The target was 8-oxo-dGTPase from Bacillota.

Target sequence: MQVIFYEFDVIDDEKLNFAVILTQYNDQWIYVKHKERQTWEIPGGRREPNESIENTARRELYEETGALTYNLSPLCVYSVKRGIDDESYGALYYSEVLELGPLPSVSEIGEIRIMQGLPSELTYPAIQPELYNKGLDKLYFRENK

Starting antibody Fv, numbered sequentially along each chain: VH: DVQLQESGPSLVKPSQTLSLTCSVTGDSVSKQQWSWIRKFPGNRLEYMGFVYYYGSTDYNPSLKSRISITRDTSKNQYYLDLNSVTTEDTATYYCANGALKYWGQGTLVTVSA VL: DIVLTQSPATLSVTPGNSVSLSCRASQSVYFNLHWYQQKSHESPRLLIKYVRILQSGIPSRFSGSGSGTDFTLSINSVETEDFGMYFCQQPLTEHPTFGGGTKLEIK

Every structure and outcome described here was predicted by a model, and none was measured in an experiment.

The first trial combined heavy Y52K, light Y30F and light L92F. Heavy Tyr52 had rested against target Arg113 and Ile114, light Tyr30 against target Asn133, and light Leu92 had shared a backbone hydrogen bond with target Leu118. Under these swaps, predicted affinity hardly moved. Light Phe30 kept its neighbour, light Phe92 traded the bond for packing, and heavy Lys52 put a positive charge beside target Arg113. New hydrogen bonds from heavy Gln33 and Tyr53 may have offset that repulsion.

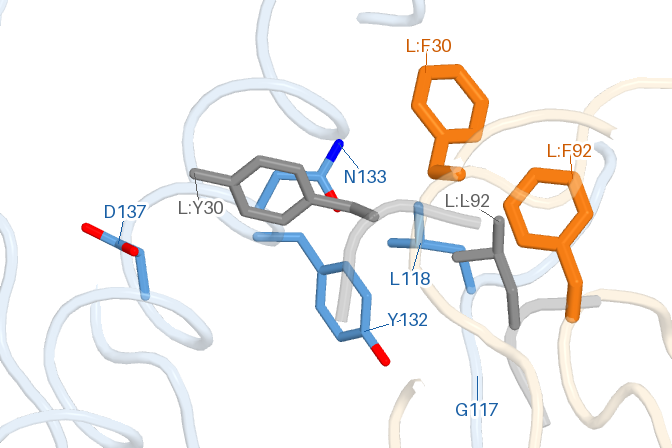
Light L92F and Y30F near target Leu118, Tyr132 and Asn133, with old side chains gray, new ones orange and target residues blue. Throughout, dashed lines are the polar contacts of just the one model drawn; the text goes by what most predictions agree on, which may be fewer bonds.

Light E94D shortened a glutamate that formed a salt bridge with target Arg113, lay along Met115 and Pro119, and hydrogen-bonded to Ser120. The predicted change in binding was negligible. Aspartate kept the bridge but lost the other three partners, suggesting that glutamate's longer reach brought little net benefit.

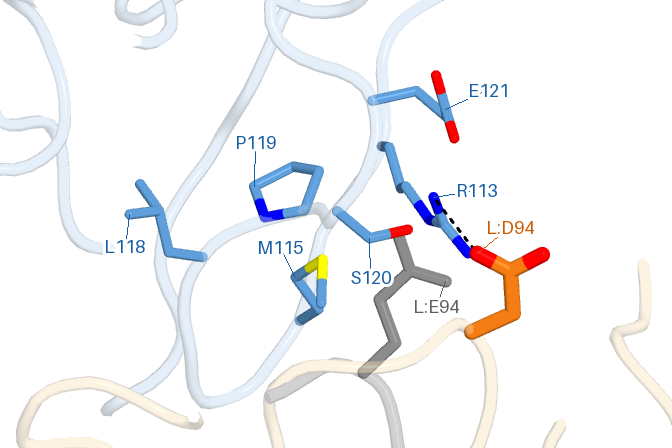
Light E94D with target Arg113, Met115, Pro119 and Ser120.

Light L92Q put a polar amide at the position whose backbone bonded to target Leu118. Computed against the current lead, still the starting design, binding came out level. Glutamine lost the bond and only grazed the target, so this position seemed to tolerate change.

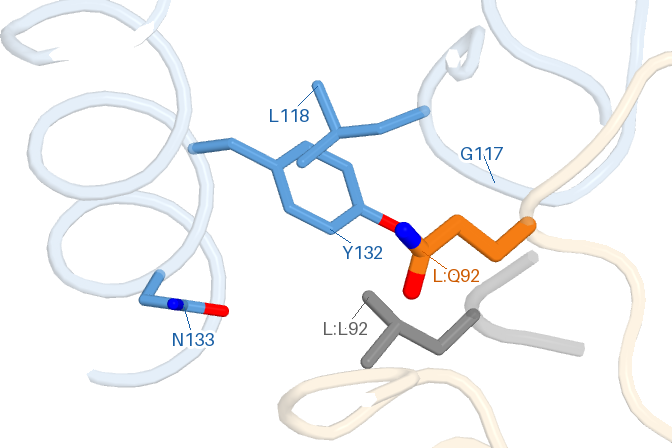
Light L92Q with target Gly117, Leu118, Tyr132 and Asn133.

Heavy G98D added a side chain in the third heavy loop, where glycine's backbone had bonded to target Gln28 and Gln116. For this variant, predicted affinity declined. Aspartate still bonded to both glutamines, but heavy Ala99 left target Asp27 and heavy Tyr52 left target Ile114. Fitting a charged group into this close approach probably unsettled the surrounding contacts.

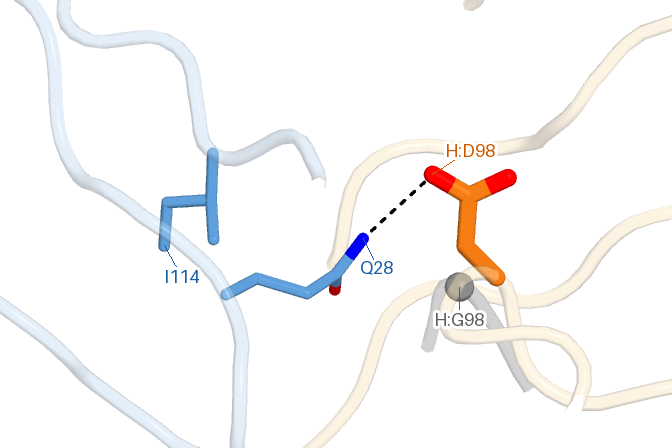
Heavy G98D with target Gln28 and Ile114.

Heavy A99L enlarged the adjacent alanine, which sat against target Asp27. Under this swap, modelled affinity fell steeply. Leucine also reached target Gln28 and Gln116, but heavy Gly98 lost its backbone bond to Gln28 and heavy Gln32 parted from target Asn26. The added bulk likely displaced the loop, at a cost its new contacts could not repay.

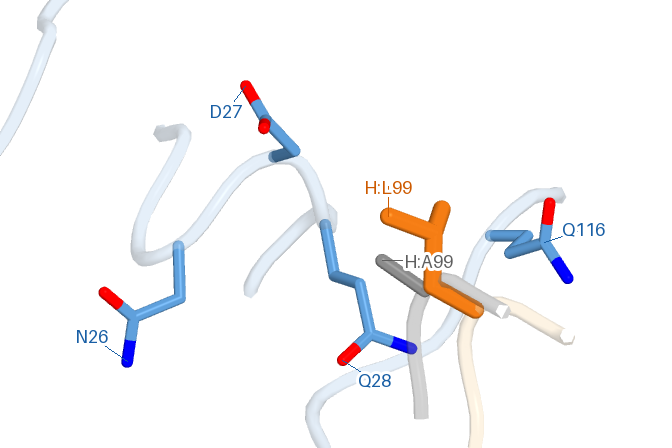
Heavy A99L with target Asn26, Asp27, Gln28 and Gln116.

The sixth trial joined heavy F50I, heavy G98L and light Y50F. Heavy Phe50 had only brushed target Ile114, heavy Gly98 had bonded to the two target glutamines, and light Tyr50 had bonded to target Trp29 while lying against Leu136 and Tyr140. The predicted change in binding was a decrease. Heavy Ile50 found no lasting partner, heavy Leu98 gained packing but lost the Gln28 bond, and light Phe50 kept its packing without the Trp29 bond. Crowding at heavy 98 would fit the aspartate result, although the three effects could not be separated.

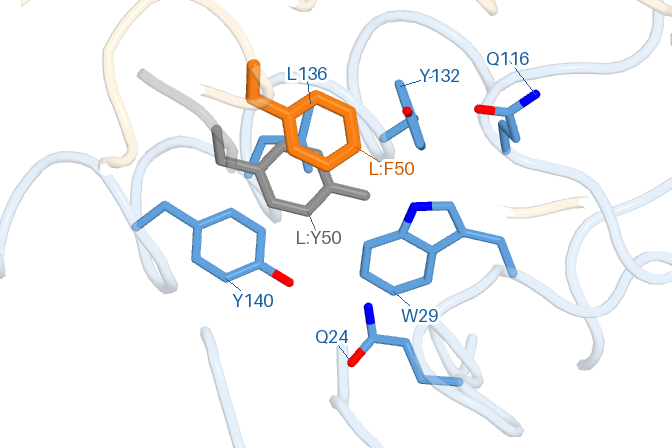
Light Y50F with target Trp29, Leu136 and Tyr140.

Light F31Q replaced a ring that leaned on Asp137 in a target helix. Compared with the current lead, computed binding was about the same. Glutamine merely skimmed target Asn133 and Asp137, and light Lys49 lost its salt bridge to target Asp27. A nonpolar ring beside a carboxylate had probably contributed little.

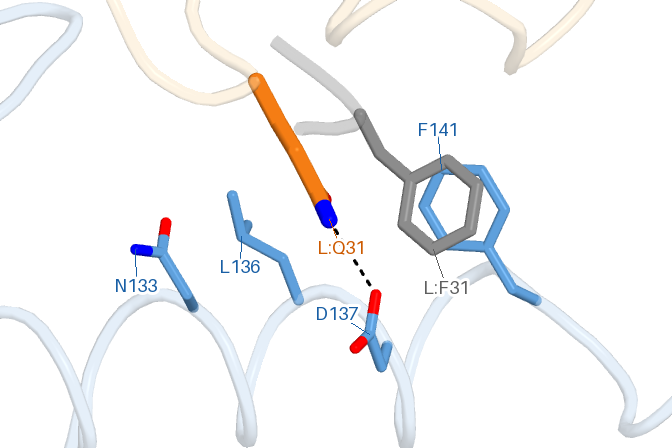
Light F31Q with target Asn133, Leu136, Asp137 and Phe141.

Heavy Y52D put a small acid in place of the ring lying on target Arg113 and Ile114. For this variant, predicted affinity improved, and it became the current lead. Aspartate made only glancing contact with target Ile112, while heavy Tyr53 settled against target Tyr25. Negative charge may have suited the surroundings of Arg113, but no salt bridge appeared and lysine had been tolerated alongside other swaps, so the contacts left the gain largely unexplained.

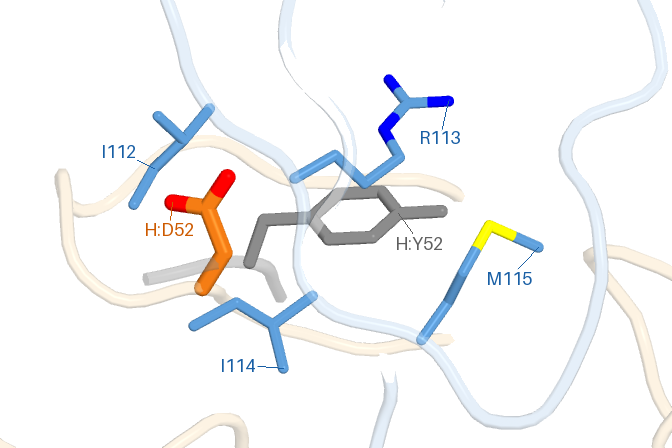
Heavy Y52D with target Ile112, Arg113, Ile114 and Met115.

On that background, light Y50N removed the tyrosine that bonded to target Trp29 and covered Leu136 and Tyr140. Under this swap, predicted affinity dropped sharply. Asparagine scarcely reached the helix, and hydrogen bonds from light Arg52 to target Tyr140 and from light Gln89 to target Gln116 disappeared. A short amide apparently could supply neither the ring's broad surface nor the reach of its hydroxyl.

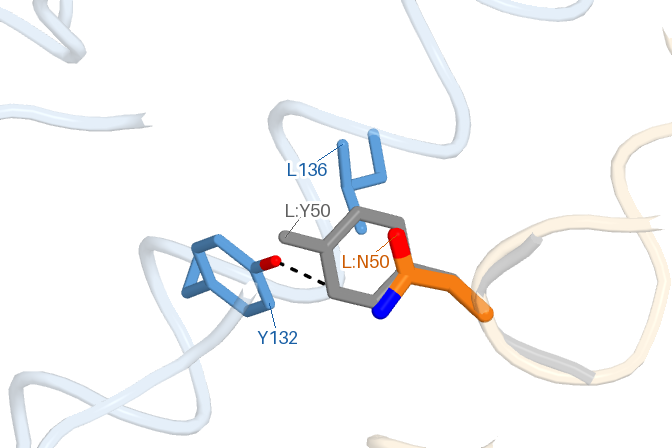
Light Y50N with target Tyr132 and Leu136, the old binder laid onto the new pose.

Light F31I changed a phenylalanine that, in the current lead, touched target Phe141. The predicted change in binding was an increase, and the swap was kept alongside heavy Y52D. Isoleucine met both target Leu136 and Phe141, although light Gln89 and Leu92 each gave up a contact. Its branched, nonpolar side chain probably fitted this oily face of the helix better than a flat ring or the amide tried earlier.

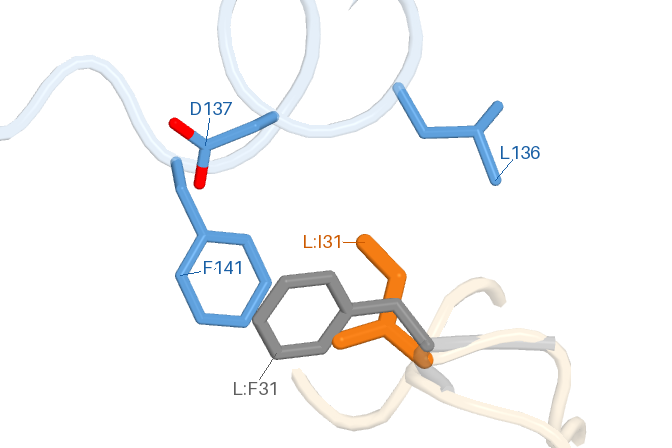
Light F31I with target Leu136, Asp137 and Phe141.

Light P91V, E94Q and P96T altered the third light loop together. Light Pro91 had lain against target Gln116 and bonded to the backbone of Gly117, while light Pro96 had only grazed Gln116. Light Glu94, by then without its salt bridge, had touched target Met115 and bonded to Ser120. Computed against the current lead, the outcome favored binding, and all three swaps were carried forward. Light Val91 and Thr96 behaved much as the prolines had, whereas light Gln94 added packing with target Pro119 and Ser120 and a backbone bond to Leu118. Heavy Gln33 gained bonds to target Tyr25 and Gln28, while heavy Lys101 lost its bridge to target Asp27. The loop may have seated better, but no single swap could be credited from this trial.

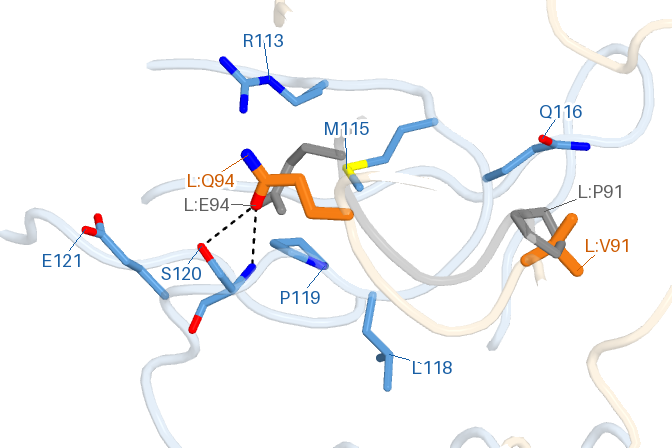
Light E94Q and P91V with target Met115, Gln116, Leu118, Pro119 and Ser120.

Heavy Q33N shortened the amide that bonded to target Gln28 and the backbone of Tyr25 and touched Ile114. For this variant, predicted affinity held steady, and the current lead stayed. Asparagine kept Gln28 and bonded to the backbone of Ile114 in place of Tyr25, plausibly an even exchange.

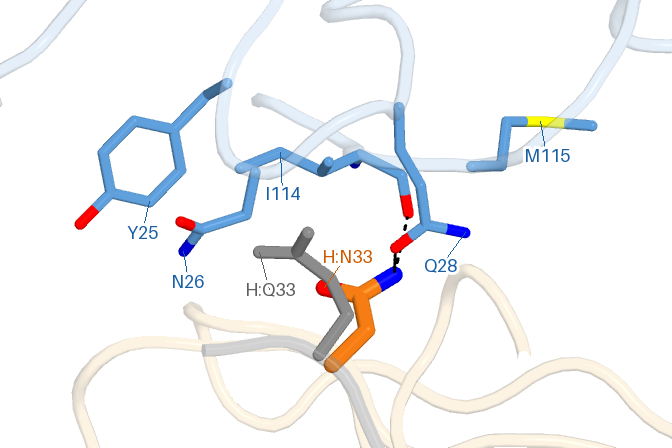
Heavy Q33N with target Tyr25, Gln28 and Ile114.

Light Q94D put an acid where glutamine engaged target Met115, Leu118, Pro119 and Ser120. Under this swap, modelled affinity moved downward. Aspartate formed a salt bridge with target Arg113 and kept the Ser120 bonds, but lost Pro119 and the backbone bond to Leu118, and heavy Gln33 lost its hydrogen bonds too. Since the two acids had earlier fared alike, a neutral amide lying along this target loop seemed more useful than a charge pair.

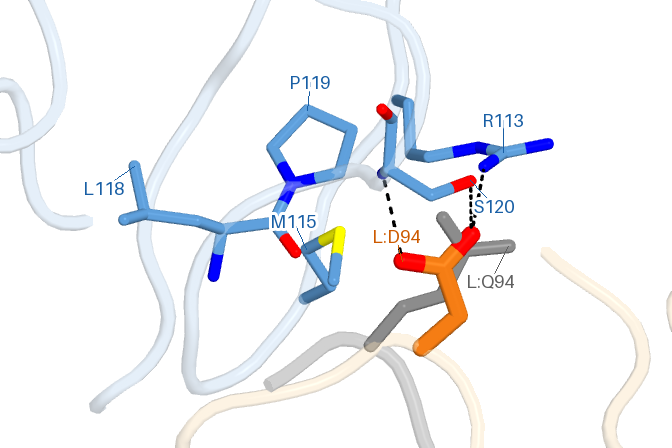
Light Q94D with target Arg113, Met115, Leu118, Pro119 and Ser120.

Heavy Y53R, light N32F and light V91P came next. Heavy Tyr53 had nestled among target Tyr25, Leu100 and Ile114, light Asn32 had bonded to target Tyr132 and Asn133, and light Val91 had engaged target Gln116 and Gly117. The predicted change in binding was a decrease. The binder shifted on the target: heavy Arg53 bonded to Tyr25 but left Ile114, light Phe32 exchanged hydrogen bonds for packing, and light Pro91 kept valine's contacts. Lost polar bonds, including those of heavy Gln33, may have outweighed the gains, though the responsible swap remained uncertain.

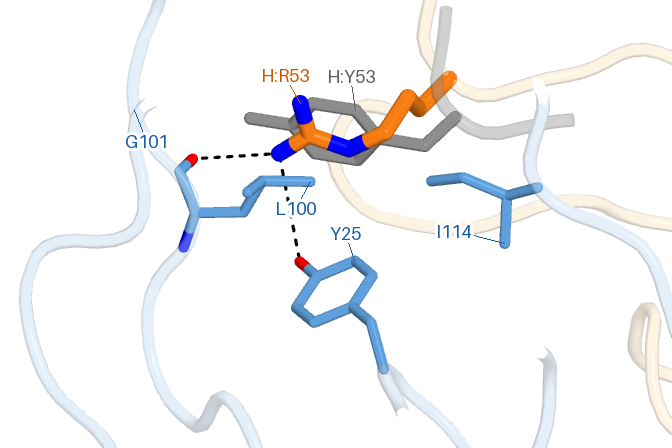
Heavy Y53R with target Tyr25, Leu100, Gly101 and Ile114.

The best design was that of the eleventh trial, carrying heavy Y52D and light F31I, P91V, E94Q and P96T. It was predicted to bind far better than the start, with a confidently modelled interface.

Its sequence: VH: DVQLQESGPSLVKPSQTLSLTCSVTGDSVSKQQWSWIRKFPGNRLEYMGFVDYYGSTDYNPSLKSRISITRDTSKNQYYLDLNSVTTEDTATYYCANGALKYWGQGTLVTVSA VL: DIVLTQSPATLSVTPGNSVSLSCRASQSVYINLHWYQQKSHESPRLLIKYVRILQSGIPSRFSGSGSGTDFTLSINSVETEDFGMYFCQQVLTQHTTFGGGTKLEIK

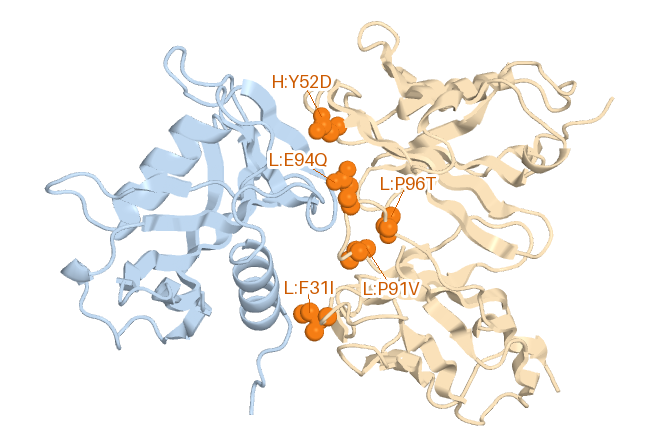
The whole final complex, with the target pale blue, the binder pale orange and side chains that differ from the start as orange spheres.

Overall, the predictions favored a binder that met the target's Leu136, Tyr140 and Phe141 with nonpolar surface: a branched aliphatic residue at light 31 and a tyrosine at light 50, whose hydroxyl also reached target Trp29. Along target Met115 to Ser120, they favored backbone hydrogen bonds from the third light loop and a neutral glutamine at light 94, tested with light Val91 and Thr96 in place. Beside target Ile112 to Ile114, they preferred a small acid at heavy 52, and accepted either amide at heavy 33. Heavy Tyr53 and light Asn32 appeared worth keeping, although they were changed only jointly.

The predictions argued most strongly against enlarging heavy Ala99 or replacing light Tyr50 with a short polar residue, and they also favored leaving heavy 98 as glycine, close to target Gln28. Extra packing or a new salt bridge brought no predicted benefit in the variants that gave up established backbone bonds to obtain it.